Substitutions in a nanobody designed against the addiction module toxin RelE

The target was RelE from the Patescibacteria group, possibly one domain of the protein: MYHKHYTKRFQKSFKKVIRSGKIKREEVEFVINILASGDKLAPNYQDHPLHGRFDGFRECHVKGDLLLMYYIKNQELVLVLFDIGTHSELF

The starting binder was a 124-residue nanobody: QVQLQESGGGLVQAGGSLRLSCAASGRGSNFNTMGWFRQAPGKEREFVAAVILEINDTYYADSVKGRFTISRDNAKNTVFLQMNSLKPEDTAVYYCAGSKGYSINKYESKFGYWGKGTQVTVSS

Predicted starting complex, target first:
Amino acid sequence: MYHKHYTKRFQKSFKKVIRSGKIKREEVEFVINILASGDKLAPNYQDHPLHGRFDGFRECHVKGDLLLMYYIKNQELVLVLFDIGTHSELF
Amino acid sequence: QVQLQESGGGLVQAGGSLRLSCAASGRGSNFNTMGWFRQAPGKEREFVAAVILEINDTYYADSVKGRFTISRDNAKNTVFLQMNSLKPEDTAVYYCAGSKGYSINKYESKFGYWGKGTQVTVSS
């Protein structure tokens, strides 16, 4: 089980995404809670590692074109929630 | 045109403290990650500490965890390394390093920008 760290960057993007009406807070938290438990996401979330300047990060598809970007500090048992948004917003 | 300048090195007795500074300047010095590596004579350069600047997330080598603290100046492209409880085995040239990526891996190959280094010598 991982402690959840909601970064300021994530929090700002999260507020924008929720205000847009594209997704409900509960839908995002559902995915986050699965990740924090250490369980695998179902294949439809397309959870995978990132490369290049985000080497060591992961992303998953929460709903539609909305991506959750995160990484895990295994020794500290922390799930770091880095950002959320569409591909063009994140990359 | 990007420059990283270390300062604060010197000679200190075991158990003492030093604070290193690294200032990033020049066009293109907007790094996402900054950190410190060190190299003792006859050894390979090794990771010491790093910070992802925007979110202030820090990483440490096991050998320095609890003794060293990396931090940054909110107003400047400057990072610091507070080194406490220094040991003779901490003797090395300390290098400031920068990355345009979010380098949460501790490998020096993930850092593309380097300072000239500052000598830290810890006497027993």

The site comprised the target's Arg9 in a helix; Tyr71, Lys73, Val80 and Phe82 in strands; and Thr7, Arg53 to Phe57, Gln75 and Glu76 in loops. In the starting model, the binder's CDR2 lay against the strand residues, Thr7 and Arg9, while CDR3 met the Arg53 to Phe57 loop and neighbouring side chains. Nanobody residues are numbered sequentially, without an antibody numbering scheme.

All structures, and all judgments of whether binding rose, fell or held, were computed rather than measured. Each step was made on, and compared with, the best design up to that point, called the parent.

In step 1, the predicted effect of I55T in CDR2 was much weaker binding. The binder's Ile55 had packed against the target's Thr7, Tyr71 and Phe82, whereas the variant could not be placed with confidence. Threonine keeps the branched shape but is smaller and polar, and probably covered this largely aromatic patch less well.

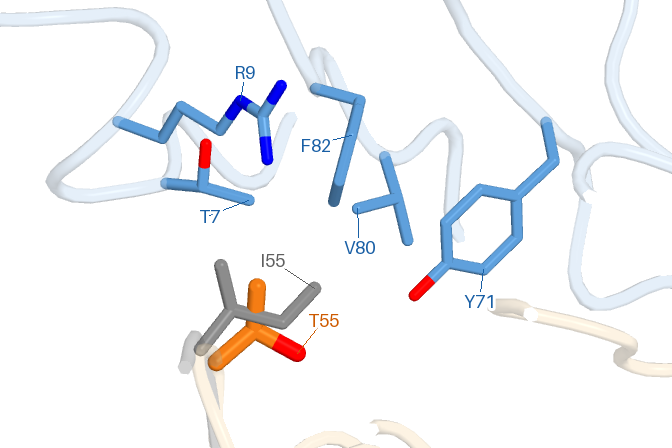
I55T near the target's Thr7, Tyr71 and Phe82, with the old side chain in gray, the new one in orange and target residues in blue. Only one of the repeated predictions is pictured each time, with dashes for its possible hydrogen bonds; the text counts only contacts that most of the models share.

Step 2 combined I55N with N105K in CDR3, and the prediction was far worse binding. The pair replaced the nonpolar contact at position 55 with an amide and altered the binder's Asn105, which had hydrogen-bonded to the target's Asp55. No reliable complex emerged, and the effects of the two substitutions could not be separated.

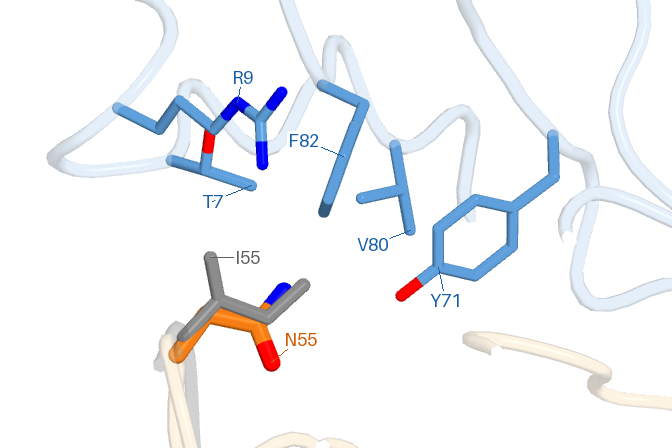
I55N beside the target's Thr7, Tyr71 and Phe82.

With E54F in CDR2, step 3, the binder was expected to hold the target much more loosely. Its Glu54 had rested against the target's Arg9 and formed a salt bridge with it, and the variant had no well-defined binding mode. Phenylalanine can stack on arginine, but the loss of the opposite charge probably mattered more.

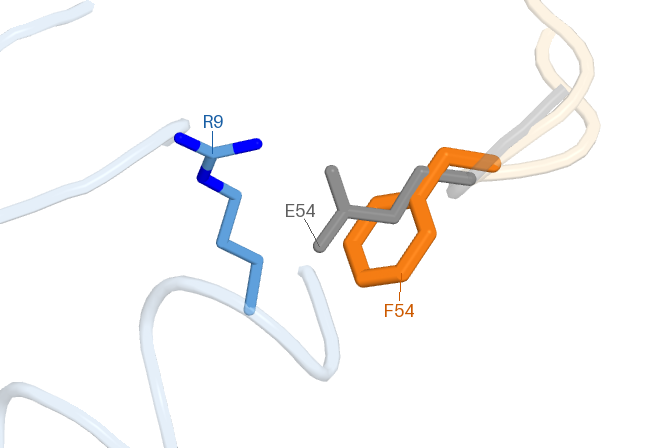
E54F beside the target's Arg9.

In step 4, I55D with N105S appeared to compromise predicted binding severely, leaving no dependable model of the complex. Aspartate in place of the binder's Ile55 would bring a charge against the target's Tyr71 and Phe82, where shedding water is costly. The shorter serine might also have failed to reach the target's Asp55, so either substitution could have contributed.

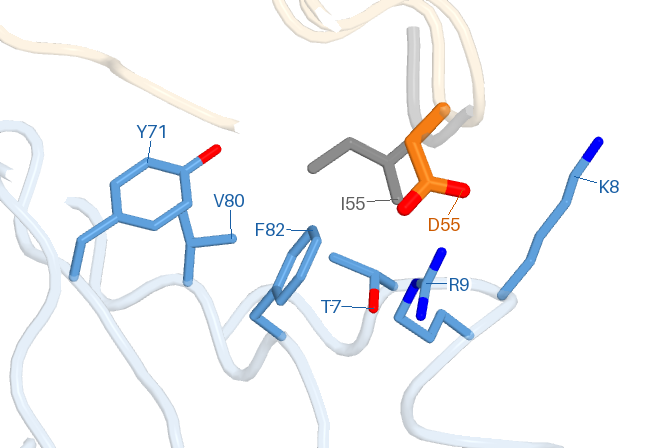
I55D near the target's Thr7, Arg9, Tyr71 and Phe82.

When the binder took on Y59W in CDR2 and N105R in step 5, its modelled engagement was greatly enhanced. Tyr59 had packed against the target's Lys73, and the larger tryptophan lay against both Lys73 and Tyr71. At position 105, the hydrogen bond to the target's Asp55 became a salt bridge. Broader packing and charge pairing were both plausible causes, and neither was tested alone. This variant became the parent.

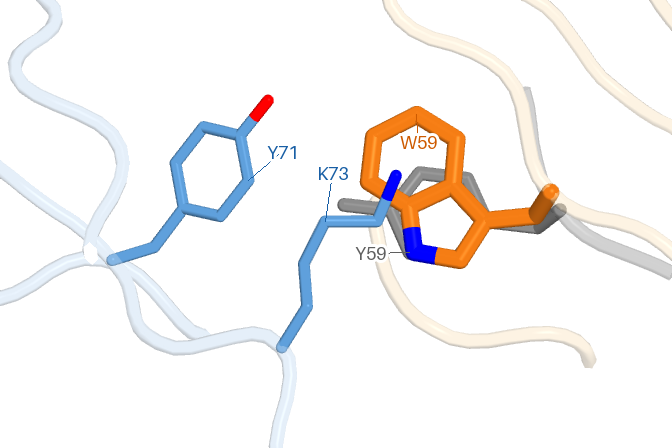
Y59W with the target's Tyr71 and Lys73.

In step 6, the computed effect of I52R with D57L, both in CDR2, was much weaker binding. The binder's Ile52 had packed on the target's Tyr71, while its Asp57 had hydrogen-bonded to that tyrosine and both packed and formed a salt bridge with Lys73. The variant's position on the target was uncertain. Removing an acid and adding a base near Lys73 may both have been unfavourable.

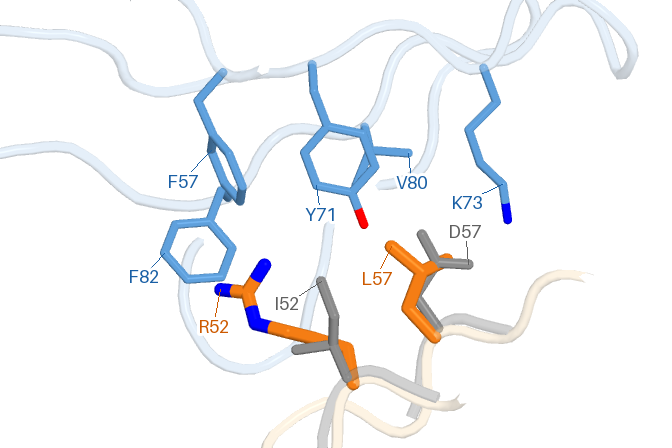
D57L and I52R laid onto the earlier design's pose, with the target's Phe57, Tyr71, Lys73 and Phe82.

For K100Y in CDR3, step 7, the prediction was better binding. Lysine and tyrosine alike only grazed the target's Arg53, so the contacts did not explain the gain. Removing a positive charge near that arginine was one possible reason. Tyr100 was carried forward.

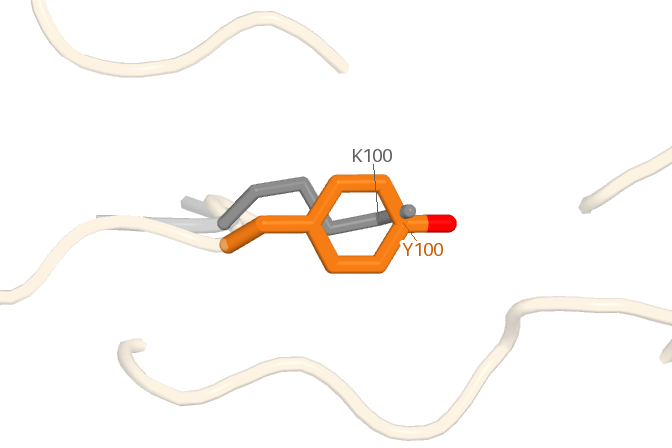
K100Y, with no target residue close enough to be drawn.

With Y102R in CDR3, step 8, the binder was expected to bind far more loosely. Its Tyr102 had packed against the target's Phe54, Phe57 and Phe82, hydrogen-bonded to Arg9 and made a backbone-to-backbone hydrogen bond with Arg53. No trustworthy pose was found for the variant. A positive charge was probably ill suited to a cluster of phenylalanines bordered by Arg9.

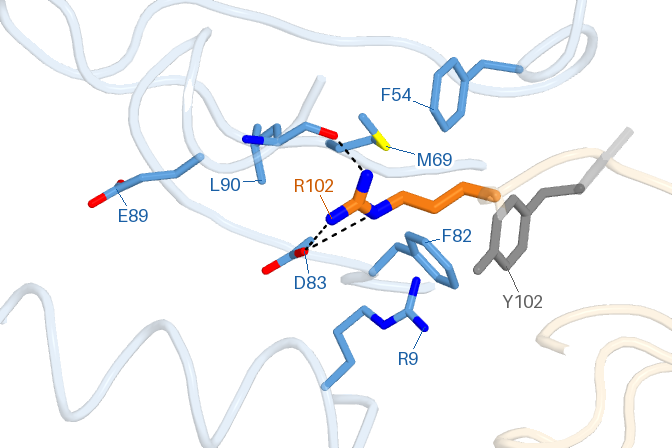
Y102R among the target's Arg9, Phe54, Met69 and Phe82.

In step 9, I104T in CDR3 appeared to boost predicted binding. Like the isoleucine, the threonine packed against the target's Gly56, Phe57 and Tyr71, and its backbone hydrogen-bonded to that of Asp55. The unchanged contacts left the improvement unexplained, although a smaller, more polar branched residue may have fitted the loop more comfortably. Thr104 was retained in the parent.

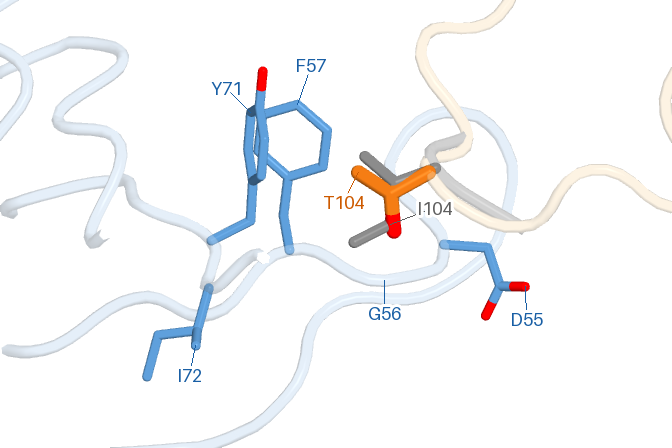
I104T against the target's Asp55, Gly56, Phe57 and Tyr71.

When the binder took on S103N in CDR3 in step 10, its modelled engagement was greatly impaired. Ser103 had hydrogen-bonded to the backbone of the target's Asp55, but asparagine made no lasting contact. The binder's Thr104 also lost its backbone bond to Asp55 and its packing on Gly56, and framework Lys65 lost a hydrogen bond to the target's Gln75. The larger side chain may have disturbed the close fit between the two loops.

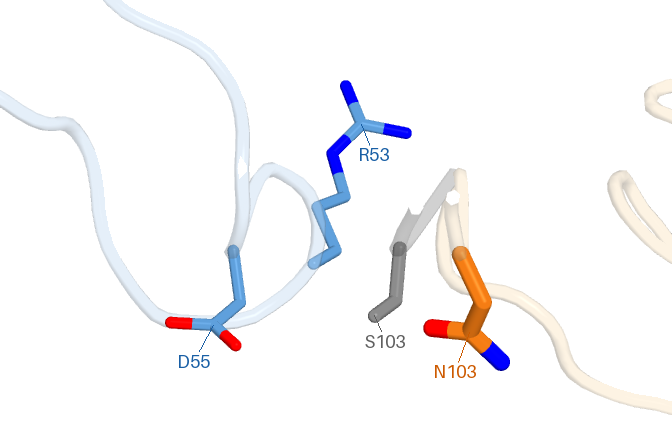
S103N near the target's Arg53 and Asp55.

The expected effect of T58E in CDR2, step 11, was that binding became neither stronger nor weaker. Both residues hydrogen-bonded to the target's Lys73 through the binder's backbone, which probably explained why the side chain mattered little. The parent kept Thr58.

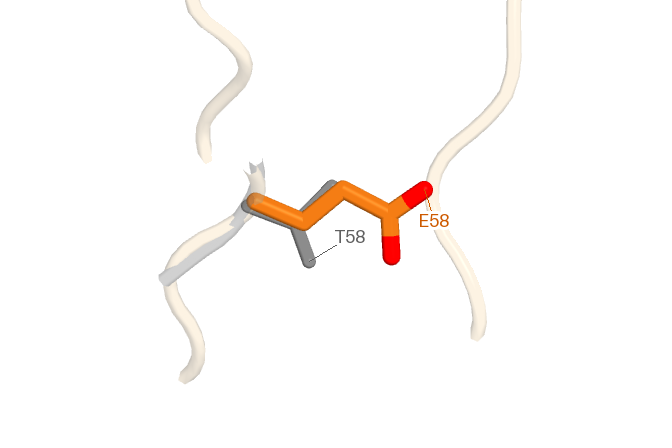
T58E, with no target residue near enough to appear.

For D57V in step 12, the prediction was far worse binding, and the complex could not be modelled with confidence. Valine could replace neither the hydrogen bond from the binder's Asp57 to the target's Tyr71 nor its salt bridge with Lys73. This single substitution suggested that losing the acid could also have sufficed to explain step 6.

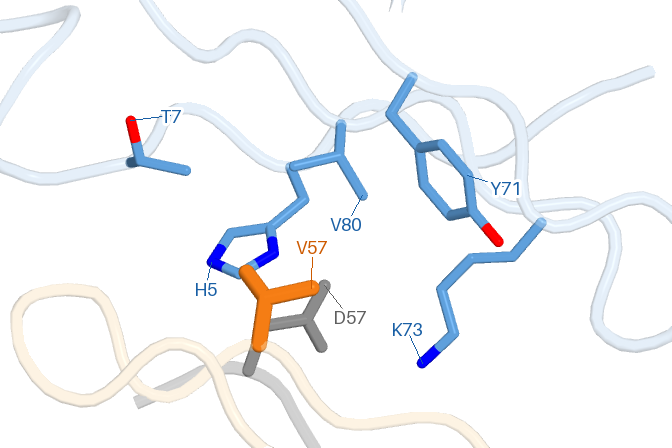
D57V near the target's Tyr71, Lys73 and Val80.

With E54L in step 13, the binder was expected to hold the target much less tightly. Leucine packed against the target's Arg9, but the salt bridge was gone, and the binder's Tyr102 also lost its hydrogen bond to that arginine. Together with E54F, this suggested that nonpolar contact could not replace the glutamate, which may also have positioned Arg9 for Tyr102.

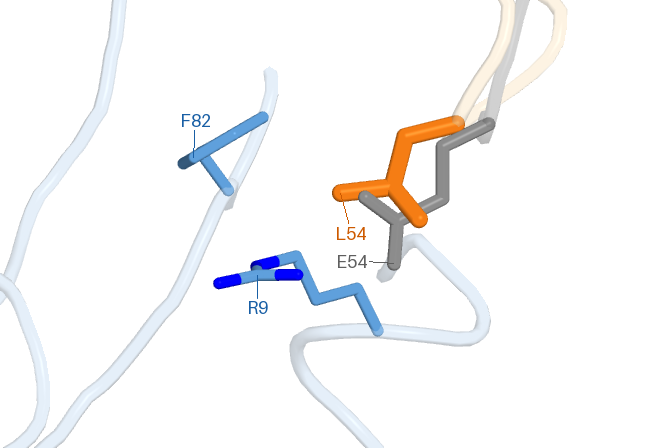
E54L with the target's Arg9 and Phe82.

In step 14, S103Y appeared to compromise predicted binding heavily. Tyrosine packed against the target's Asp55 in place of the serine's hydrogen bond to its backbone. As with asparagine, the binder's Thr104 lost its backbone bond to Asp55 and its contact with Gly56, and this time Arg105 also stopped packing on Asp55. Both larger residues thus loosened the same neighbouring contacts, suggesting that space was limited.

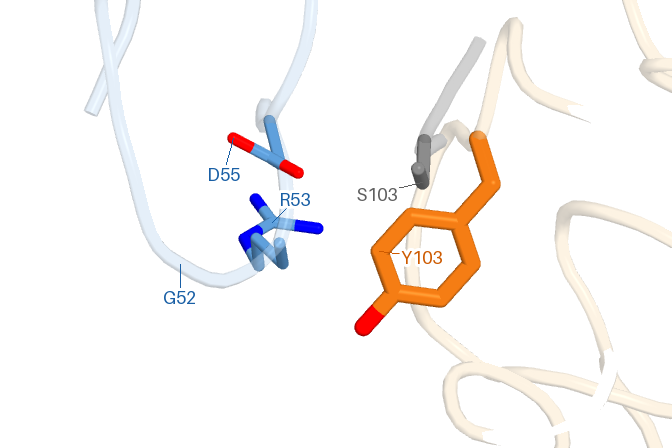
S103Y beside the target's Gly52, Arg53 and Asp55.

When the binder took on Y102M in step 15, its modelled engagement was impaired. Methionine kept the backbone bond to the target's Arg53 and the packing on Phe54, Phe57 and Phe82, and the binder's Ser103 gained packing on Asp55, but the hydrogen bond to Arg9 was lost. The drop was milder than for Y102R against its own parent, suggesting that a nonpolar chain could partly stand in for tyrosine, whose ring and hydroxyl suited the site better.

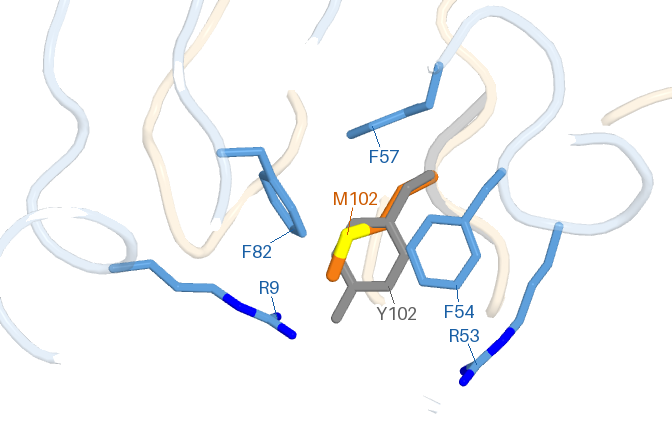
Y102M with the target's Arg9, Arg53, Phe54, Phe57 and Phe82.

The predicted effect of I55W with R105H, step 16, was much weaker binding. Tryptophan kept the packing on the target's Thr7, Tyr71 and Phe82, reached Phe57 and hydrogen-bonded to Tyr71. Histidine made only a hydrogen bond to the target's Asp55, where arginine had packed and formed a salt bridge. The binder's Tyr102 lost contact with Phe82, and Ser103 exchanged its bond to the Asp55 backbone for another to the same residue. Crowding by tryptophan, loss of the charge pair, or both may have outweighed the added contacts.

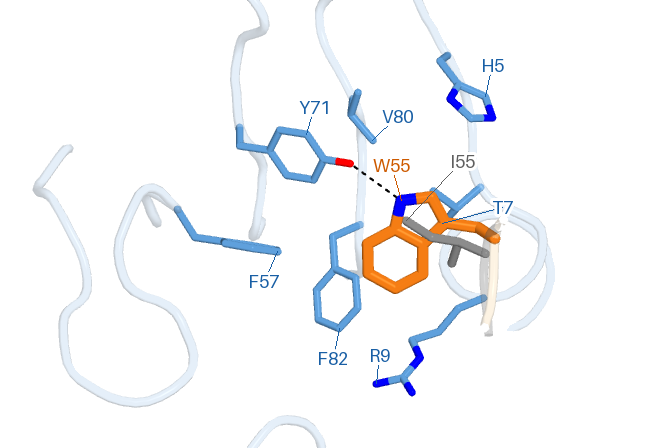
I55W among the target's Thr7, Phe57, Tyr71 and Phe82.

The best design overall was that of step 9, carrying Y59W, K100Y, I104T and N105R. Its interface was modelled with confidence, and it was predicted to bind far better than the starting nanobody.

Its sequence was: QVQLQESGGGLVQAGGSLRLSCAASGRGSNFNTMGWFRQAPGKEREFVAAVILEINDTWYADSVKGRFTISRDNAKNTVFLQMNSLKPEDTAVYYCAGSYGYSTRKYESKFGYWGKGTQVTVSS

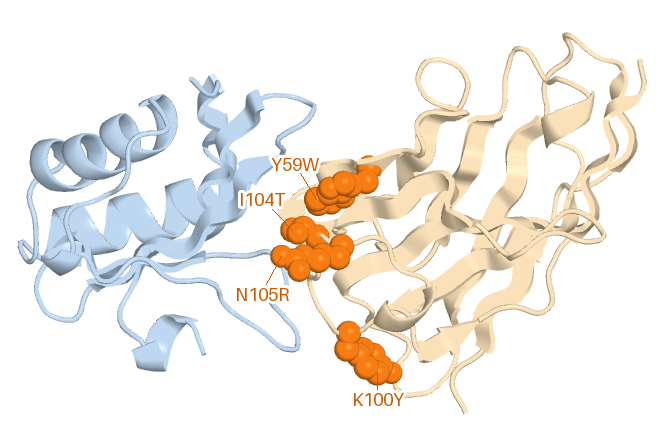
The final complex, with the target in pale blue, the binder in pale orange and side chains that differ from the start as orange spheres.

Overall, the predictions favoured nonpolar packing on the target's aromatic residues, flanked by matched charges. The binder's Ile55 covered Thr7, Tyr71 and Phe82, and its Tyr102 met the three phenylalanines while bonding to Arg9. Acids were favoured at binder positions 54 and 57, opposite the target's Arg9 and Lys73. Along the target's Asp55 loop, the small Ser103 and Thr104 were preferred, with the binder's Arg105 and Lys110 pairing with the aspartate. Trp59 and Arg105 were supported only as a pair, Tyr100 helped without a clear contact, and position 58 tolerated glutamate.

The predictions disfavoured nonpolar replacements for either acid, larger residues at position 103, and arginine or, less severely, methionine at position 102. Every variant that replaced Ile55 also fared poorly, whether the new residue was polar, charged or bulky, although only threonine was tested alone.